Editing a minibinder against an IrrE N-terminal-like domain-containing protein

The target was an IrrE N-terminal-like domain-containing protein, or possibly one domain of it: MKINVCGVNYEVLQLDEVDNDPSCLGLCVYEKSLIQIKKGISIERKKQTLIHELLHAMLYEAGYYEHDENQVDNLSVVLNQVISQNDIKATLKEIE

The starting design was a minibinder of 63 residues: NEPPQFSEDGEDVGLSPEEIRALVEFLFDFIKEYFPEFVEKYSEEDIRRILRLAIIVILRIDN

Predicted structure:
């Protein structure tokens, strides 16, 4: 899976172990344009981790090199919840 | 080239460009209310680009 982030193609890889650390669920490697996700976790955890690392990638490629982990984590959780709701099309019709 | 590539285009997520834009503005207003420090730290244009790509990625994973 590849994601174009501000013209940079990030590759998303699923690995048995990330950063040689069994407790690490995800890593964004800017210099290699890689997002790494631990393979053996639940699908919901993979999705949440991907959104978290993608936020880091998007901020980095926009020219912001220092990121508050709590802010990134909080926003990634909210984005996942709001966007993944089944009624998003109904909500969009009301806003339009 | 690669069919499994995600981008800001939004073609494969079941929303029109206008629907994606409306969702971006909805989420941007949400960020201004609940995450005001993001609007202070990051430009509004960059926030909107971030939201657009996040929408595309999340909806593709859900499908």
């Amino acid at each position: 899976m590849k994601i174009n982030v501000c013209g940079v193609n990030y590759e998303v890889l699923q690995l048995d172990e990330v950063d040689n650390d069994p407790s690490c669920l995800g890593l964004c490697v800017y210099e290699k344009s890689l997002i790494q996700i631990k393979k053996g976790i639940s699908i919901e955890r993979k999705k949440q981790t991907l959104i978290h690392e993608l936020l880091h990638a998007m901020l980095y490629e926009a020219g912001y090199y220092e990121h508050d982990e709590n802010q990134v984590d909080n926003l990634s959780v909210v984005l996942n919840q709001v966007i993944s709701q089944n009624d998003i099309k109904a909500t969009l019709k009301e806003i339009e | 080239n690669e069919p499994p590539q995600f981008s800001e285009d939004g073609e494969d997520v079941g929303l029109s460009p206008e629907e994606i834009r409306a969702l971006v503005e909805f989420l941007f207003d949400f960020i201004k209310e609940y995450f005001p420090e993001f609007v202070e730290k990051y430009s509004e244009e960059d926030i909107r680009r971030i939201l657009r790509l996040a929408i595309i990625v999340i909806l593709r994973i859900d499908n």

The site was a largely hydrophobic surface formed by the target's helices and bordered by a short strand. The binder laid three helices against it, while its N-terminal loop hydrogen-bonded to the strand. Every structure and binding outcome here was computed, not measured.

We begin with I55R/I58L, which was predicted to weaken binding severely. In the binder's third helix, Ile55 had touched target Ile83, and Ile58 had sat among target Lys47, Ile51, Leu79 and Ile83. The variant could not be placed reliably, so a penalty for burying arginine's charge is only a guess. The starting design remained the current lead.

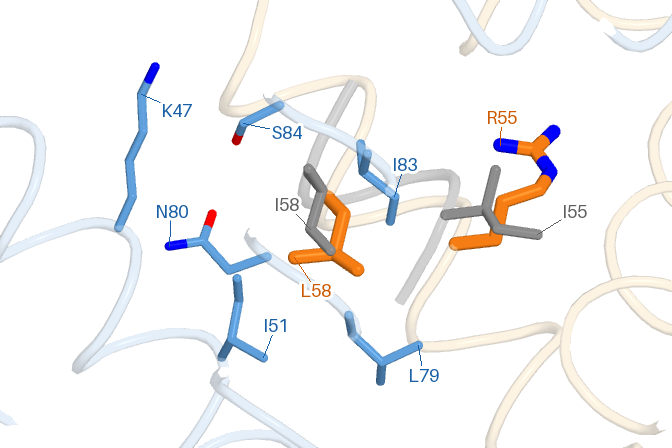
I55R/I58L near target Ile51, Leu79 and Ile83, with old side chains gray, new ones orange and target residues blue. Only one of the repeated predictions is pictured each time, with dashes for its possible hydrogen bonds; the text counts only contacts that most of the models share.

With E37R/A54V/L59H, predicted binding was essentially unchanged, and the edits were dropped. The new Val54 reached target Leu79, but binder position 37 largely let go of target Gln71, and position 59 lost target Ile83. Gains and losses may have cancelled.

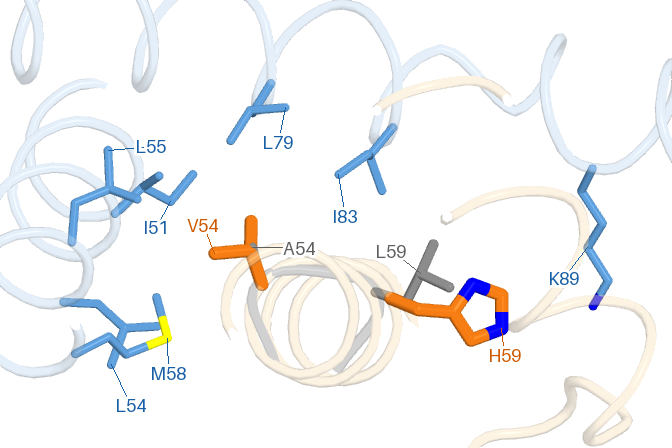
A54V/L59H beside target Leu79 and Ile83.

E37Y/I58Y/D62Y made the modelled interaction weaker. Binder Tyr37 and Tyr58 added hydrogen bonds to target Asn74 and Asn80, respectively, while Tyr62 gave up a salt bridge to target Lys47 and a hydrogen bond to target Ser84. Those losses, or the bulk of the rings, perhaps outweighed the additions.

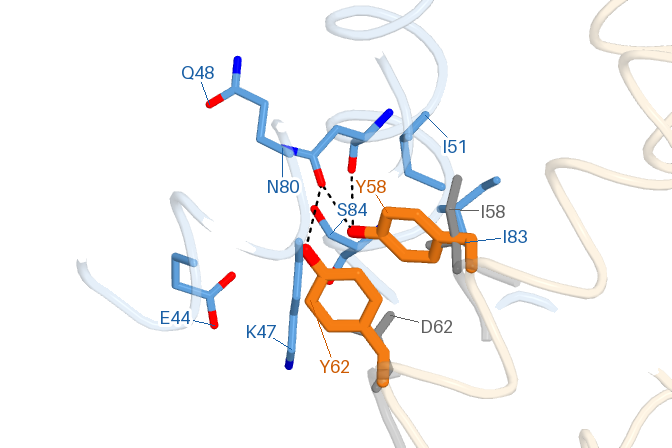
I58Y/D62Y with target Lys47, Asn80 and Ser84.

The next step, I31V/S43W, left predicted binding about the same. The shorter Val31 only grazed target Leu75. Binder position 43 kept its hydrogen bond to target Tyr64, understandably, since that bond came from its backbone. The current lead stood.

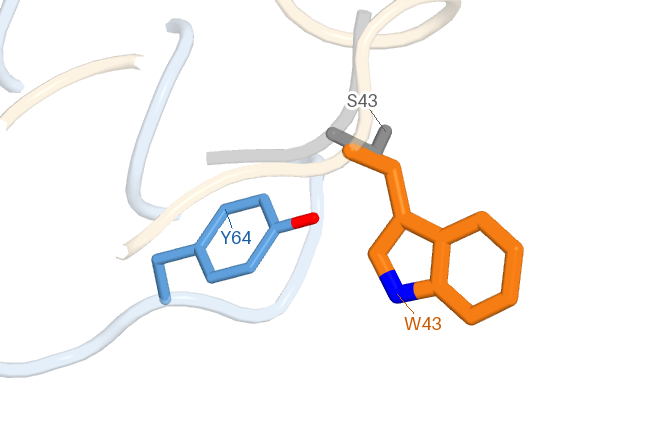
S43W next to target Tyr64.

Predicted binding was sharply reduced by L27R/E37F/I58V. Binder Leu27 had rested on target Val82 and Ile83, an unwelcoming place for a charge, and valine shortened the well-surrounded binder Ile58. With no trustworthy model of the complex, the cause stayed uncertain.

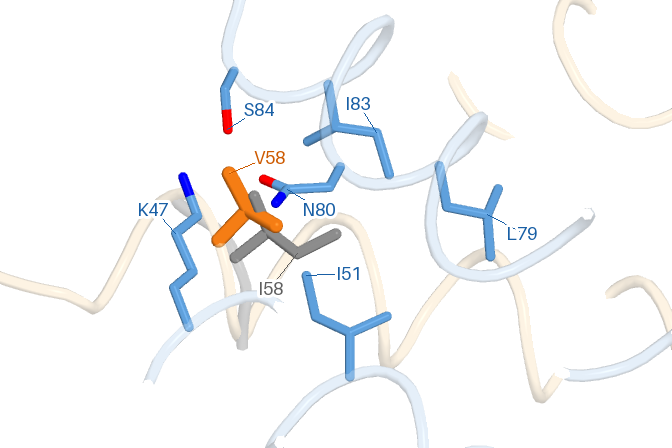
I58V, overlaid on the earlier design's pose, near target Ile51, Leu79 and Ile83.

F38W/Y42M made no appreciable difference to predicted binding and was not kept. Binder Trp38 reached target Leu59 and hydrogen-bonded to target Gln71, while Met42 preserved the tyrosine's contacts. Packing lost elsewhere, including binder Phe35 against target Val78, may have offset any benefit.

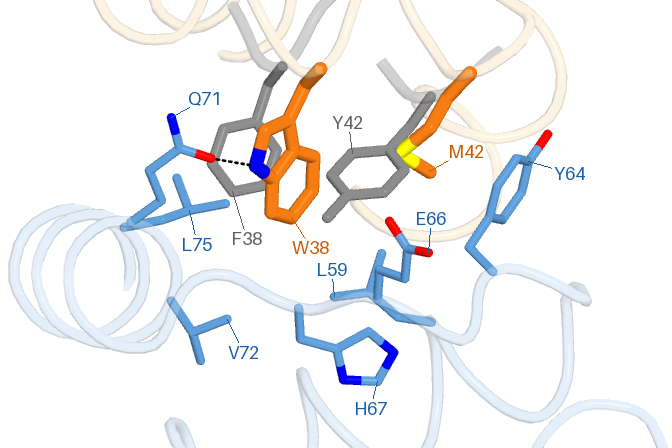
F38W/Y42M among target Leu59, Tyr64, Gln71 and Leu75.

F38Y/D62E was predicted to weaken binding. Binder Tyr38 gained a hydrogen bond to the backbone of target Gln71. The longer Glu62 retained the salt bridge to target Lys47 but no longer hydrogen-bonded to target Ser84. That bond may have mattered, although the two edits were not separated.

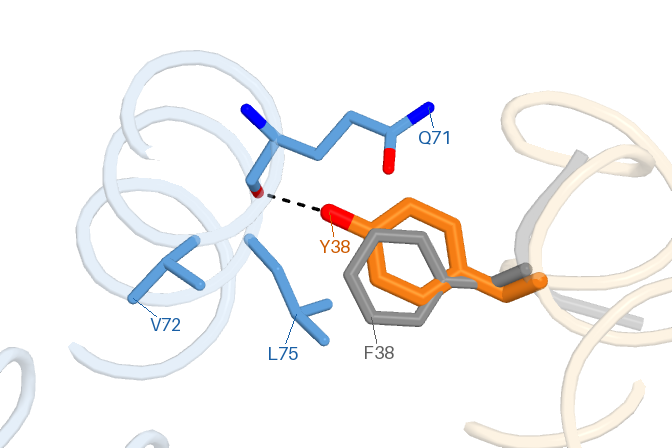
F38Y beside target Gln71 and Leu75.

After V57A/I61L, the modelled interaction got weaker. Binder Val57 had lain against target Ile3 and Leu54, and alanine scarcely reached the latter. Binder Leu53 also lost the target strand. Since the new Leu61 kept its neighbours and added target Met1, a gap at position 57 seems the likelier cause.

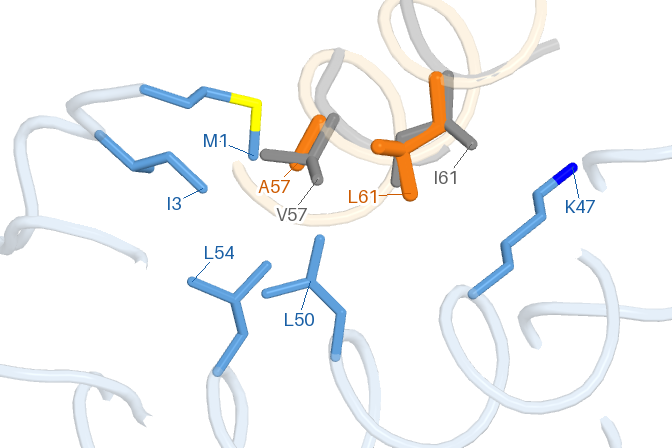
V57A/I61L with target Met1, Ile3, Leu50 and Leu54.

For F30S/I61M, predicted binding held roughly level, and the current lead stayed. Binder Met61 covered target Lys47 and Leu50 as isoleucine had. Ser30 lost the ring's contact with target Val78, which suggests that this contact was dispensable.

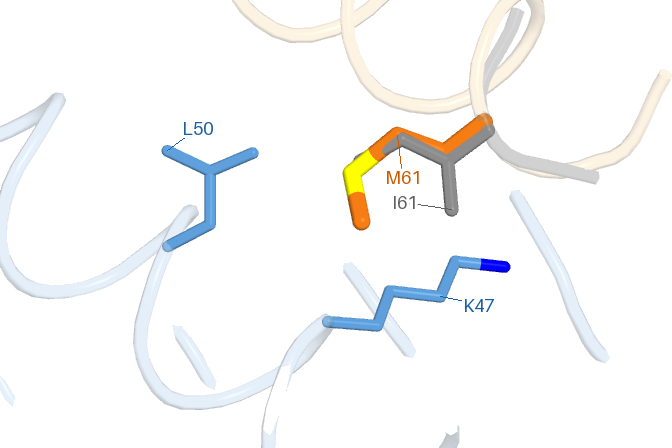
I61M against target Lys47 and Leu50.

F6I/L53S reduced predicted binding. Binder Leu53 had spanned target Ile3, Val5 and Met58, whereas the small, polar serine merely brushed Met58. Binder position 6 also lost its packing and its backbone bonds to target Lys2 and Asn4. Together, the edits appear to have loosened the hold on the strand.

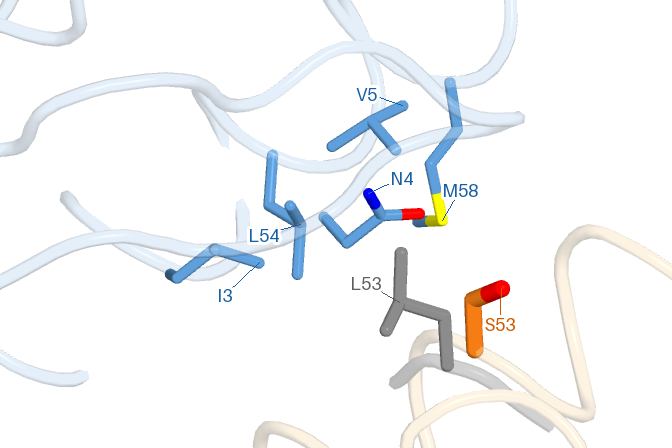
L53S facing target Ile3, Val5 and Met58.

The modelled interaction was much the same with I31V/F38L, which was set aside. Both smaller side chains withdrew from target Leu75, though binder Leu38 still touched target Gln71. This patch seemed tolerant of lighter packing.

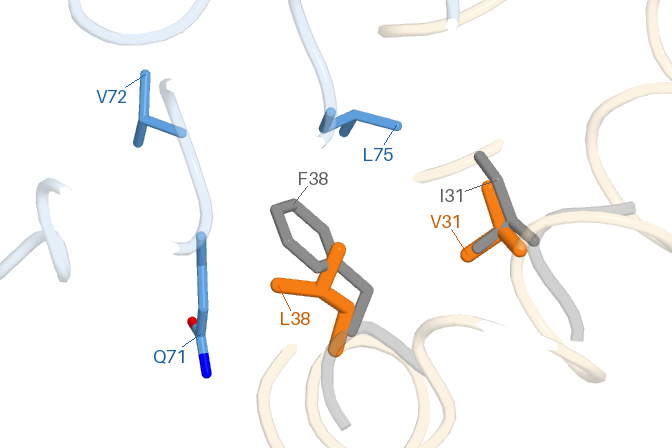
I31V/F38L around target Gln71 and Leu75.

F38L/D46M was predicted to weaken binding. Binder Asp46 had both leaned on and hydrogen-bonded to target Tyr64; methionine left that ring and lay against target Met58 and Ala62. Because F38L had been tolerated in the previous step, suspicion falls on the loss of Asp46.

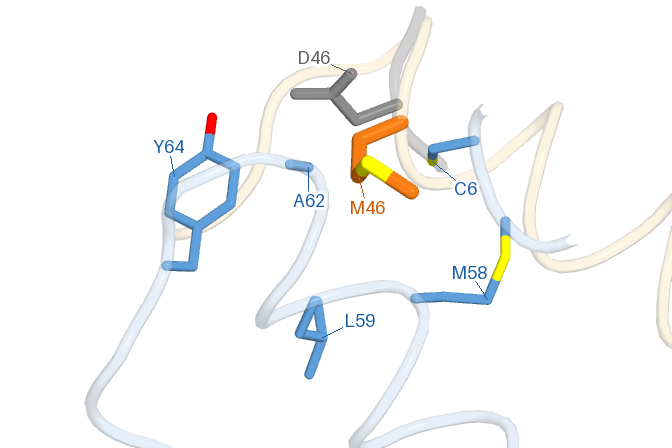
D46M near target Met58, Ala62 and Tyr64.

With E19A/L27A/R49Y, the modelled interaction became far weaker. The alanines removed side chains that had met target Leu92, Val82 and Ile83, while binder Arg49 had hardly reached target Cys6. No dependable pose emerged, but another large loss involving binder Leu27 hinted at its importance. The current lead was still the starting design.

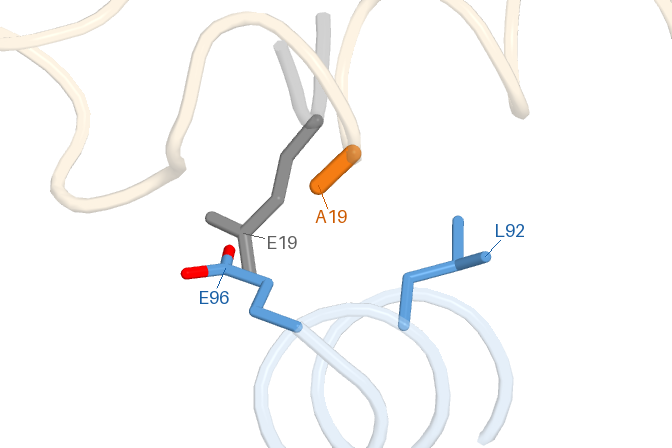
E19A beside target Leu92 and Glu96.

F6I/A54L was predicted to strengthen binding, and both edits entered the current lead. Binder Ala54 had only skimmed target Leu79 and Ile83; leucine extended to the target's own Leu54 and Met58, plausibly filling a hydrophobic space. Binder Ile6 kept the phenylalanine's packing and backbone bonds this time, suggesting that its earlier detachment had depended on L53S.

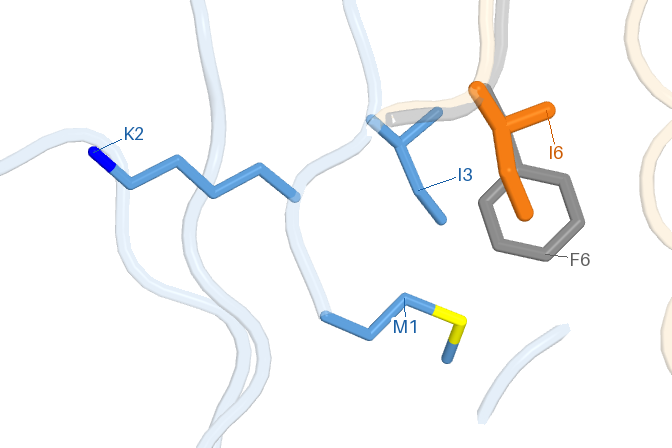
F6I alongside target Met1, Lys2 and Ile3.

With P4L/A22I/I61Y, predicted binding improved over that new lead, and all three edits were carried forward. Binder Leu4, which unlike proline has a backbone NH, formed a backbone hydrogen bond with target Lys2. Binder Ile22 settled against target Leu92, Ile95 and Glu96, where alanine had made little contact. Binder Tyr61 met target Ile43, Lys47 and Leu50 and hydrogen-bonded to the backbones of the first two. Any of these could have contributed.

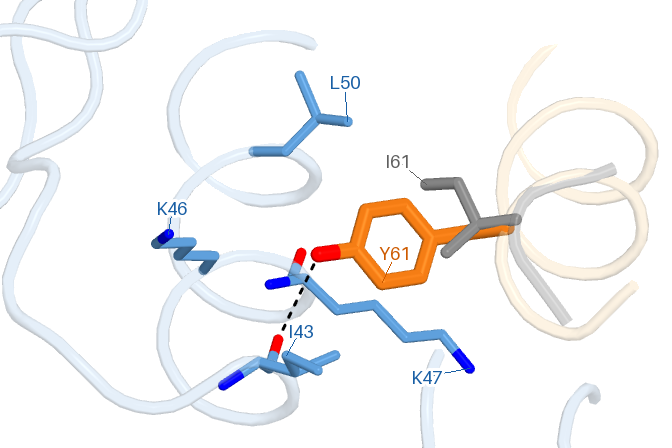
I61Y among target Ile43, Lys47 and Leu50.

Y61L/D62N made the modelled interaction stronger and became the current lead. Binder Leu61 touched target Met1, Lys47 and Leu50, and its backbone hydrogen-bonded to Lys47. Binder Asn62 surrendered the salt bridge to that lysine but kept the hydrogen bond to target Ser84. The charge was apparently unnecessary here, though the contacts do not clearly explain the gain.

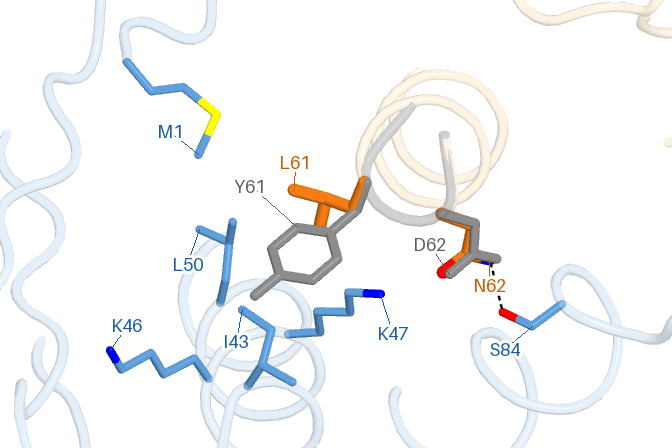
Y61L/D62N with target Met1, Lys47, Leu50 and Ser84.

That design was the best overall, with predicted binding much improved over the start. It carried P4L/F6I/A22I/A54L/I61L/D62N: NEPLQISEDGEDVGLSPEEIRILVEFLFDFIKEYFPEFVEKYSEEDIRRILRLLIIVILRLNN

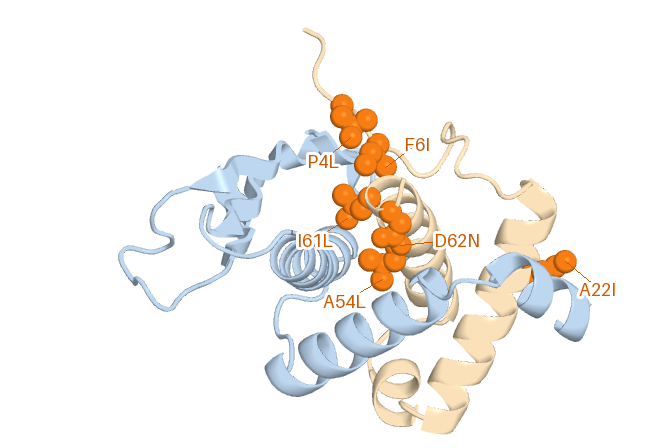
The final complex, with the target pale blue, the binder pale orange and side chains that differ from the start as orange spheres.

So what does this target want from a binder? The predictions favored an aliphatic face on the binder's third helix: Leu53, Leu54, Ile55, Val57, Ile58 and Leu61. They also favored Ile22 and Leu27 on the first helix, and a loop whose backbone paired with the target strand at binder positions 4 and 6. The preferred polar side chains were short ones, with Asp46 bonding to target Tyr64 and Asn62 to target Ser84. Binder positions 30, 31, 38, 42 and 43 allowed some variety.

The predictions went against designs that put arginine at binder position 27 or 55, shrank Leu27, Leu53 or Val57, replaced Asp46 or Ile58, or lengthened the side chain at 62. Since edits always came in groups, each of these preferences remains an inference.